Engineer: A lysine projects from a helix of the target, between a leucine and a glutamate, at the site this 72-residue minibinder faces. The target is a DUF1330 domain-containing protein from Pseudomonadota.

The target sequence is: MSAYLIFVVHSAHDKALLQKYRDEAIPVVKSQGVKFFAGPVINAALENGPVDSSVVLEFPTVEDAQAWYKSPEYEPLKAMRQAAATSTTFIVESWPEGL

The starting binder is: SLNMTPAQRRIFNDMRAILKVAEPDATDQEVEDYWREFMAQNPGVGPTELLRRLIKFLNKVLAARRAAKAAQ

How do the two meet?

Analyst: All the structures and outcomes here come from a structural model, so they are plausible predictions that no measurement has verified. That lysine is target Lys20. The binder's first helix places Arg10 and Asp14 near it, with Ile18 and Val21 against the target stretch from Ala79 to Ala83. The third helix runs from target Lys20 and Glu24 across to Pro72, Glu75 and Pro76. Both chains have an Asp14.

Engineer: Each design is compared with the best so far, the parent sequence. What does R10M do?

Analyst: Computed binding goes down sharply. Binder Arg10 forms a salt bridge with target Asp14, though it also lies near the like charge of target Lys20. With methionine, the binder has no reliable placement. A neutral side chain can pair with neither charge, which may make it a poor match for this polar patch.

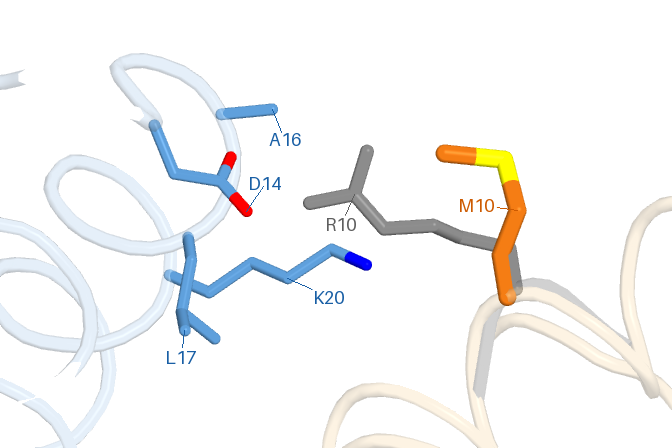
R10M laid onto the earlier design's pose near target Asp14, Leu17 and Lys20, with the old side chain gray, the new one orange and target residues blue. Each close-up shows one of several predicted models, with close polar atoms joined by dashes; the text counts only contacts that most of the models share.

Engineer: What about L58W, on the third helix?

Analyst: That design comes out far behind in the prediction. Binder Leu58 only grazes target Pro76, and with tryptophan the model cannot settle on a bound arrangement. Light contact need not mean spare room, and the large ring system probably does not fit.

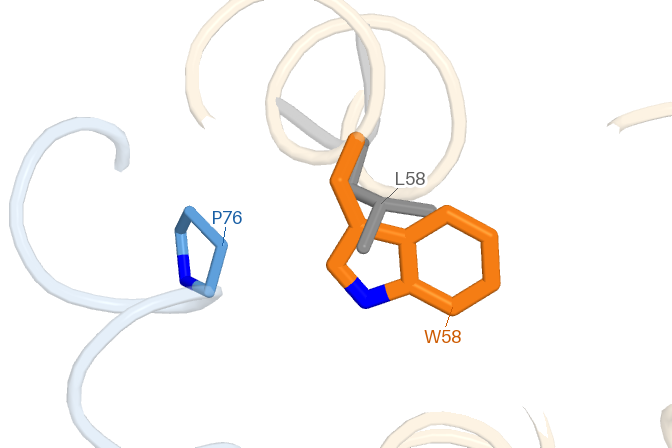
L58W laid onto the earlier design's pose, beside target Pro76.

Engineer: And A17I, on the first helix?

Analyst: It scores far below the parent sequence. Binder Ala17 just brushes target Ala83, while the isoleucine design has no dependable pose. A branched side chain may hold the helix away from the target, though there are no new contacts to confirm that.

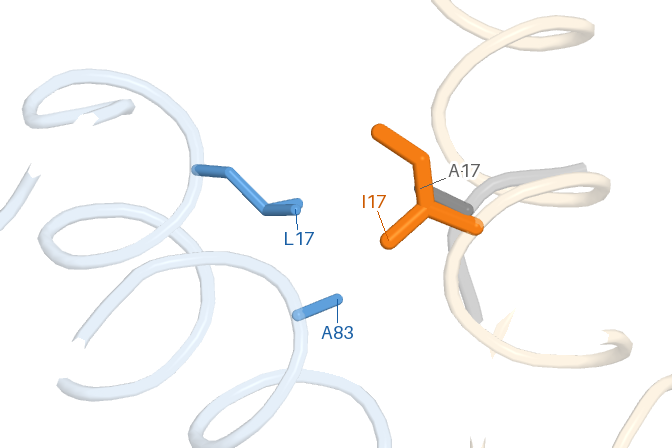
A17I laid onto the earlier design's pose, near target Leu17 and Ala83.

Engineer: How does the charge reversal R10E fare?

Analyst: Computed binding goes up by a large margin, and this design becomes the parent sequence. The binder gives up arginine's salt bridge to target Asp14, and Glu10 forms one with target Lys20. The likely benefit is that a positive charge crowding the lysine is replaced by a negative one that attracts it.

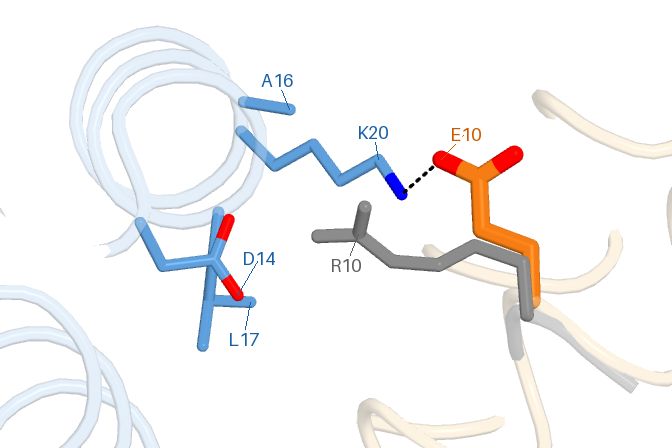
R10E with target Asp14, Ala16, Leu17 and Lys20.

Engineer: With Glu10 in place, what happens with R52M?

Analyst: The design falls far behind in the prediction. Arg52, on the binder's third helix, makes a salt bridge with target Glu24, whereas methionine hardly reaches that residue. Methionine is also long and flexible, so the missing positive charge is the probable cause.

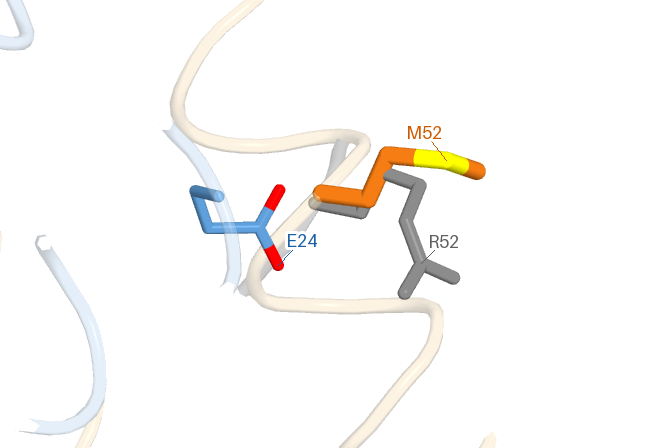
R52M beside target Glu24.

Engineer: Farther along that helix, what does L62I do?

Analyst: It scores about level with the parent sequence, so Leu62 stays. Either isomer rests against target Glu75 and Pro76. Elsewhere, binder Asn59 gains packing on target Pro76 but loses its hydrogen bond to the Pro72 backbone. Binder Arg66 gains packing on target Glu75, and binder Leu51 loses it on target Met80. These shifts may offset one another.

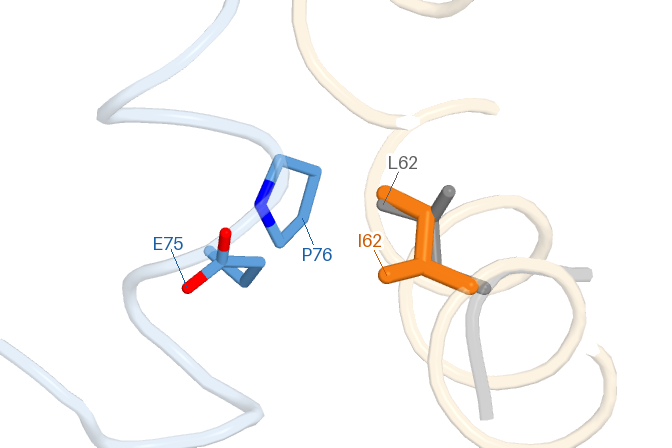
L62I against target Glu75 and Pro76.

Engineer: What about the swap N59A?

Analyst: It comes out ahead in the prediction and is carried forward with Glu10. Asn59, on the binder's third helix, hydrogen-bonds to the backbone of target Pro72, while alanine sits against target Pro76. A methyl group suits proline's nonpolar ring, and the hydrogen bond may not repay the cost of taking asparagine out of water. The close approach between the two chains' negatively charged Asp14 residues also disappears, which could contribute.

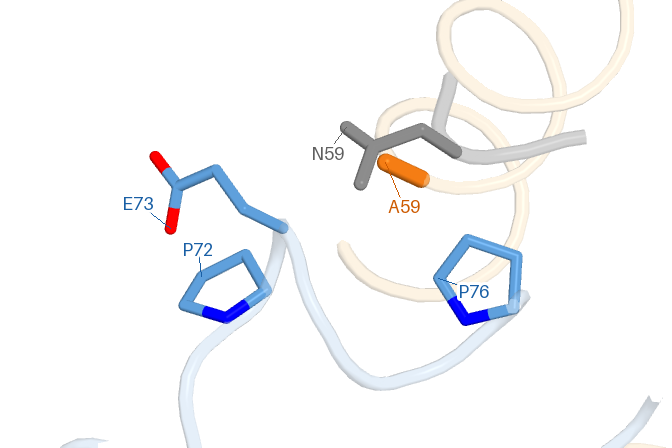
N59A near target Pro72, Glu73 and Pro76.

Engineer: How does R52L compare with this parent sequence?

Analyst: It scores below it. Binder Arg52 again surrenders its salt bridge to target Glu24, and leucine makes only glancing contact. Two different nonpolar replacements behave similarly, which supports the idea that the charge pair matters.

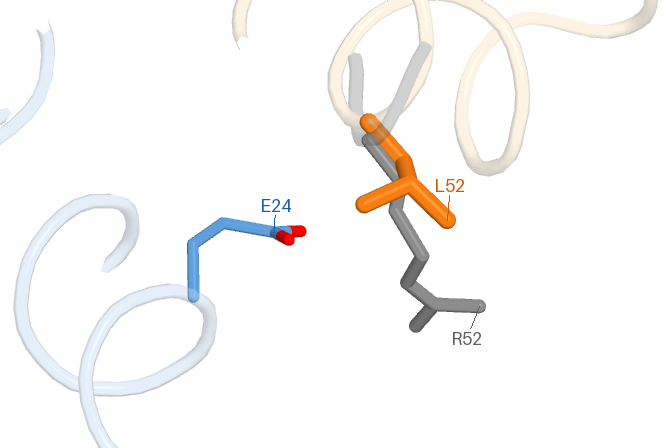
R52L beside target Glu24.

Engineer: Back on the first helix, what does V21F give?

Analyst: A large drop in computed binding. Binder Val21 nestles against target Ala79, Gln82 and Ala83. Phenylalanine keeps Gln82 and Ala83 but loses Ala79. Compact valine seems to fit close to this helix surface in a way that a projecting aromatic ring cannot.

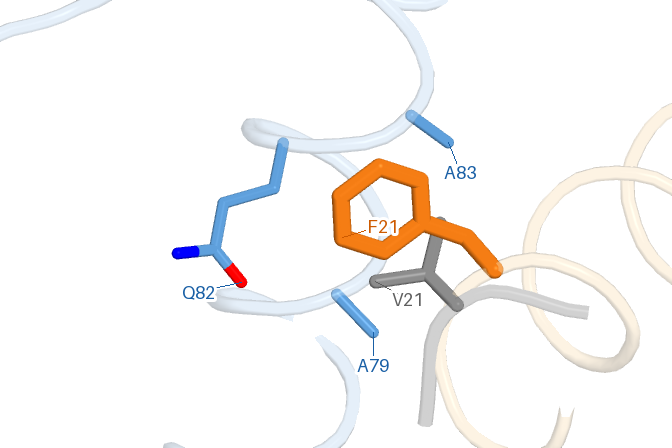
V21F with target Ala79, Gln82 and Ala83.

Engineer: And I18W, one turn away?

Analyst: That design lands far behind in the prediction. In the parent sequence, binder Ile18 lies against target Pro76 and Met80, in the nonpolar middle of the site. With tryptophan, no trustworthy complex emerges. The patch should welcome a hydrophobic group, so bulk is the likelier problem.

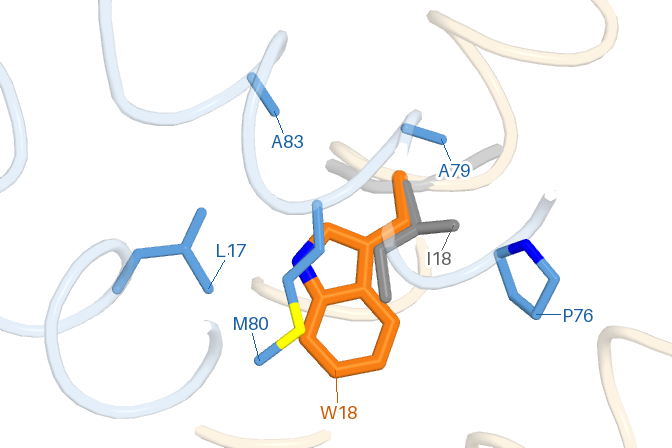
I18W among target Leu17, Pro76, Ala79, Met80 and Ala83.

Engineer: What does R66N do, near the binder's C-terminus?

Analyst: Computed binding is essentially unchanged, and the parent sequence keeps Arg66. The arginine forms a salt bridge with target Glu75, while asparagine has no consistent contact. This pair may add little because it lies at the edge of the site, where water can screen charges.

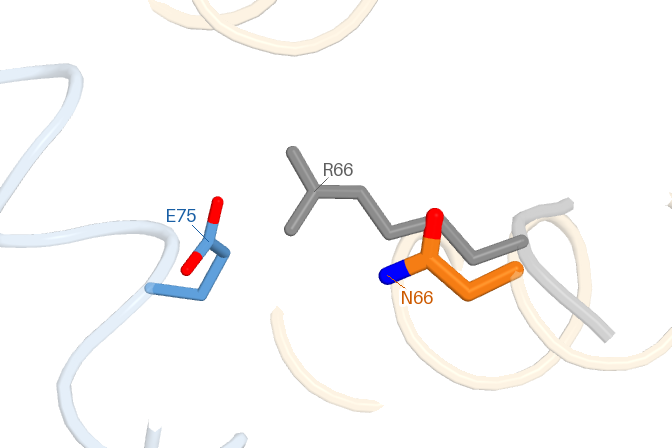
R66N near target Glu75.

Engineer: What about D14G in the binder?

Analyst: It scores far below the parent sequence. Binder Asp14 leans on target Leu17 and forms a salt bridge with target Lys20, whereas glycine retains only a faint touch on Leu17. New packing of binder Glu10 on target Lys20 and binder Ile18 on target Ala79 does not compensate. The lost contacts probably matter, and flexible glycine may also weaken the first helix.

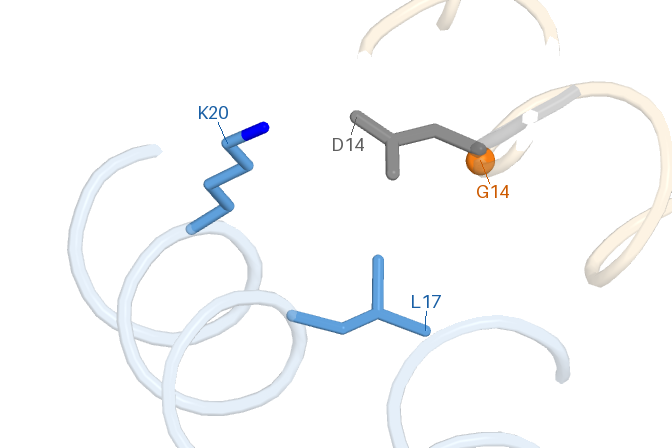
D14G with target Leu17 and Lys20.

Engineer: How does I18V turn out?

Analyst: It roughly ties in the prediction, so Ile18 stays. Valine is one carbon smaller and keeps the contact with target Met80 while losing Pro76. Together with the tryptophan design, this suggests that the position tolerates a little trimming much more easily than a large expansion.

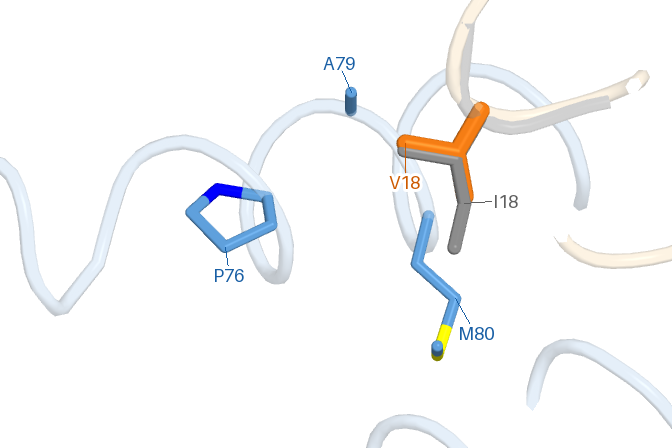
I18V near target Pro76, Ala79 and Met80.

Engineer: And L62G, on the third helix?

Analyst: Computed binding goes down steeply. Binder Leu62 covers target Glu75 and Pro76, but glycine holds no lasting contact, and the salt bridge from binder Arg66 to Glu75 goes too. Since R66N loses that bridge at little cost, the missing packing or a looser helix is the more plausible explanation.

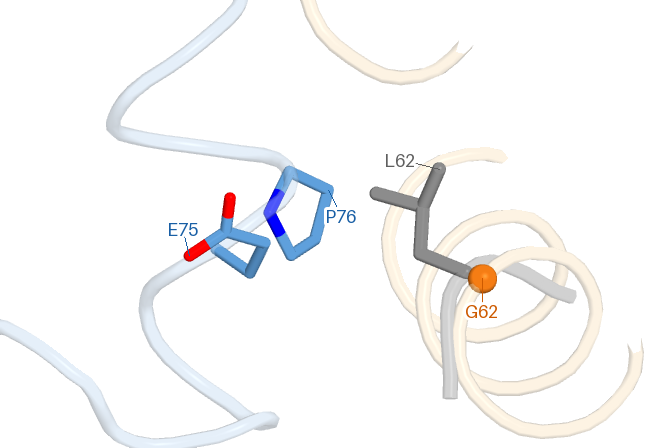
L62G beside target Glu75 and Pro76.

Engineer: What happens with A17Y?

Analyst: The design scores far below the parent sequence. Binder Ala17 now lightly touches target Leu17 and Ala83, and tyrosine leaves the binder's placement uncertain. Both a branched and an aromatic replacement have this effect, so the gap probably admits only a small side chain.

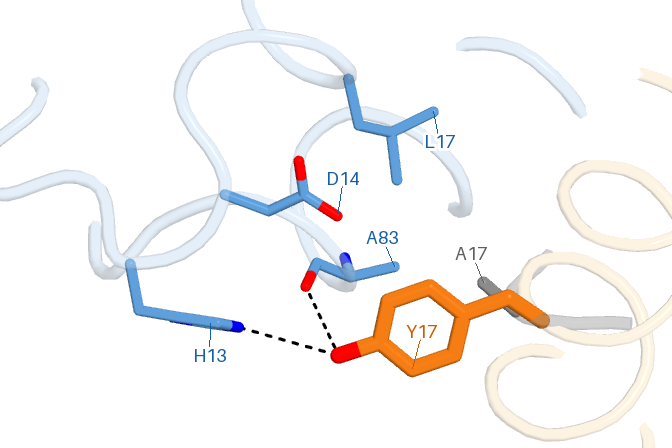
A17Y near target His13, Asp14, Leu17 and Ala83.

Engineer: What does L62I do in the current parent sequence?

Analyst: Here it comes out ahead in the prediction, and the swap is kept. Binder Ile62 lies against target Glu75 and Pro76 just as leucine does, so the contacts do not explain the gain. The only sequence difference from the earlier L62I design is Ala59, about one turn away, which may let isoleucine settle differently.

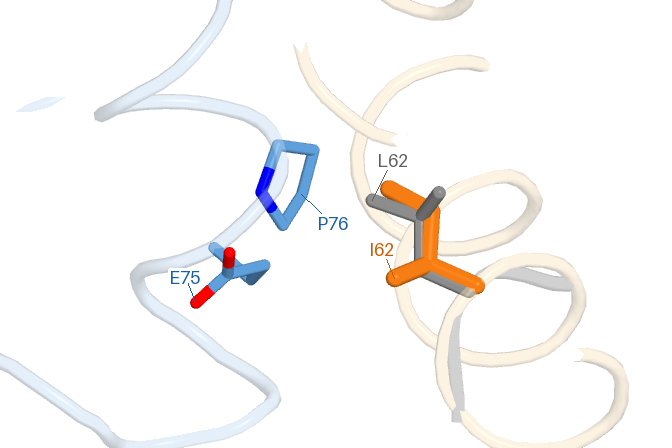
L62I with target Glu75 and Pro76.

Engineer: And E10R, with Ala59 and Ile62 both present?

Analyst: Computed binding goes down, so Glu10 stays. Its salt bridge with target Lys20 gives way to a marginal contact from arginine, and the Asp14 residues of the two chains come close again. This fits a preference for a negative charge facing the lysine.

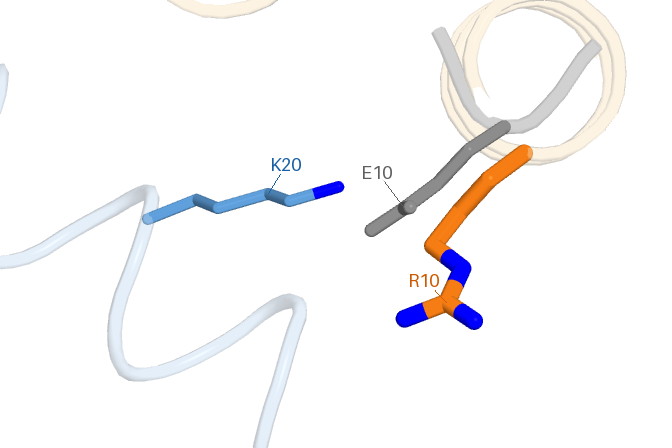
E10R beside target Lys20.

Engineer: Which design is best overall?

Analyst: R10E+N59A+L62I, which scores far above the start and has a confidently predicted interface.

Its sequence is: SLNMTPAQREIFNDMRAILKVAEPDATDQEVEDYWREFMAQNPGVGPTELLRRLIKFLAKVIAARRAAKAAQ

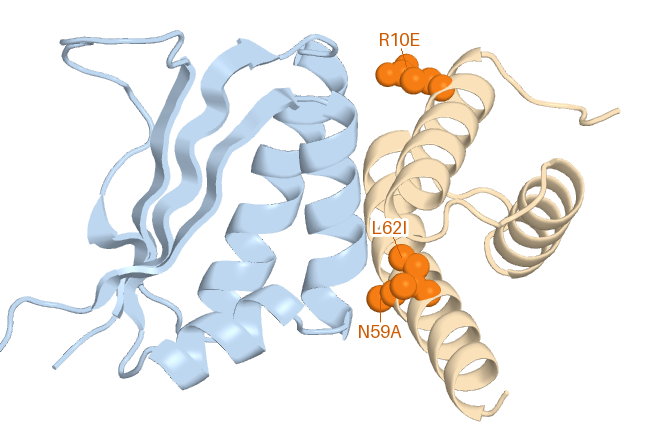
The whole final complex, with the target pale blue, the binder pale orange and the side chains of R10E+N59A+L62I as orange spheres.

Engineer: So what does this target want from a binder?

Analyst: The predictions favor matched charges beside a compact nonpolar center. Target Lys20 is best met by acidic binder residues, Glu10 and Asp14, and target Glu24 by a positive one, Arg52. The bridge from binder Arg66 to target Glu75 appears dispensable.

Across the target surface from Pro76 to Ala83, the predictions favor small or medium aliphatic side chains on the binder: isoleucine or valine at 18, valine at 21, alanine at 59 and, alongside that alanine, isoleucine at 62. Binder Leu51 and Ile55 also pack into the modelled interface, though no swap tests them.

The binder changes to avoid, by these predictions, are enlarging Ala17, placing large aromatic rings at 18, 21 or 58, replacing the charges at 10 or 52 with nonpolar groups, and cutting positions 14 or 62 down to glycine.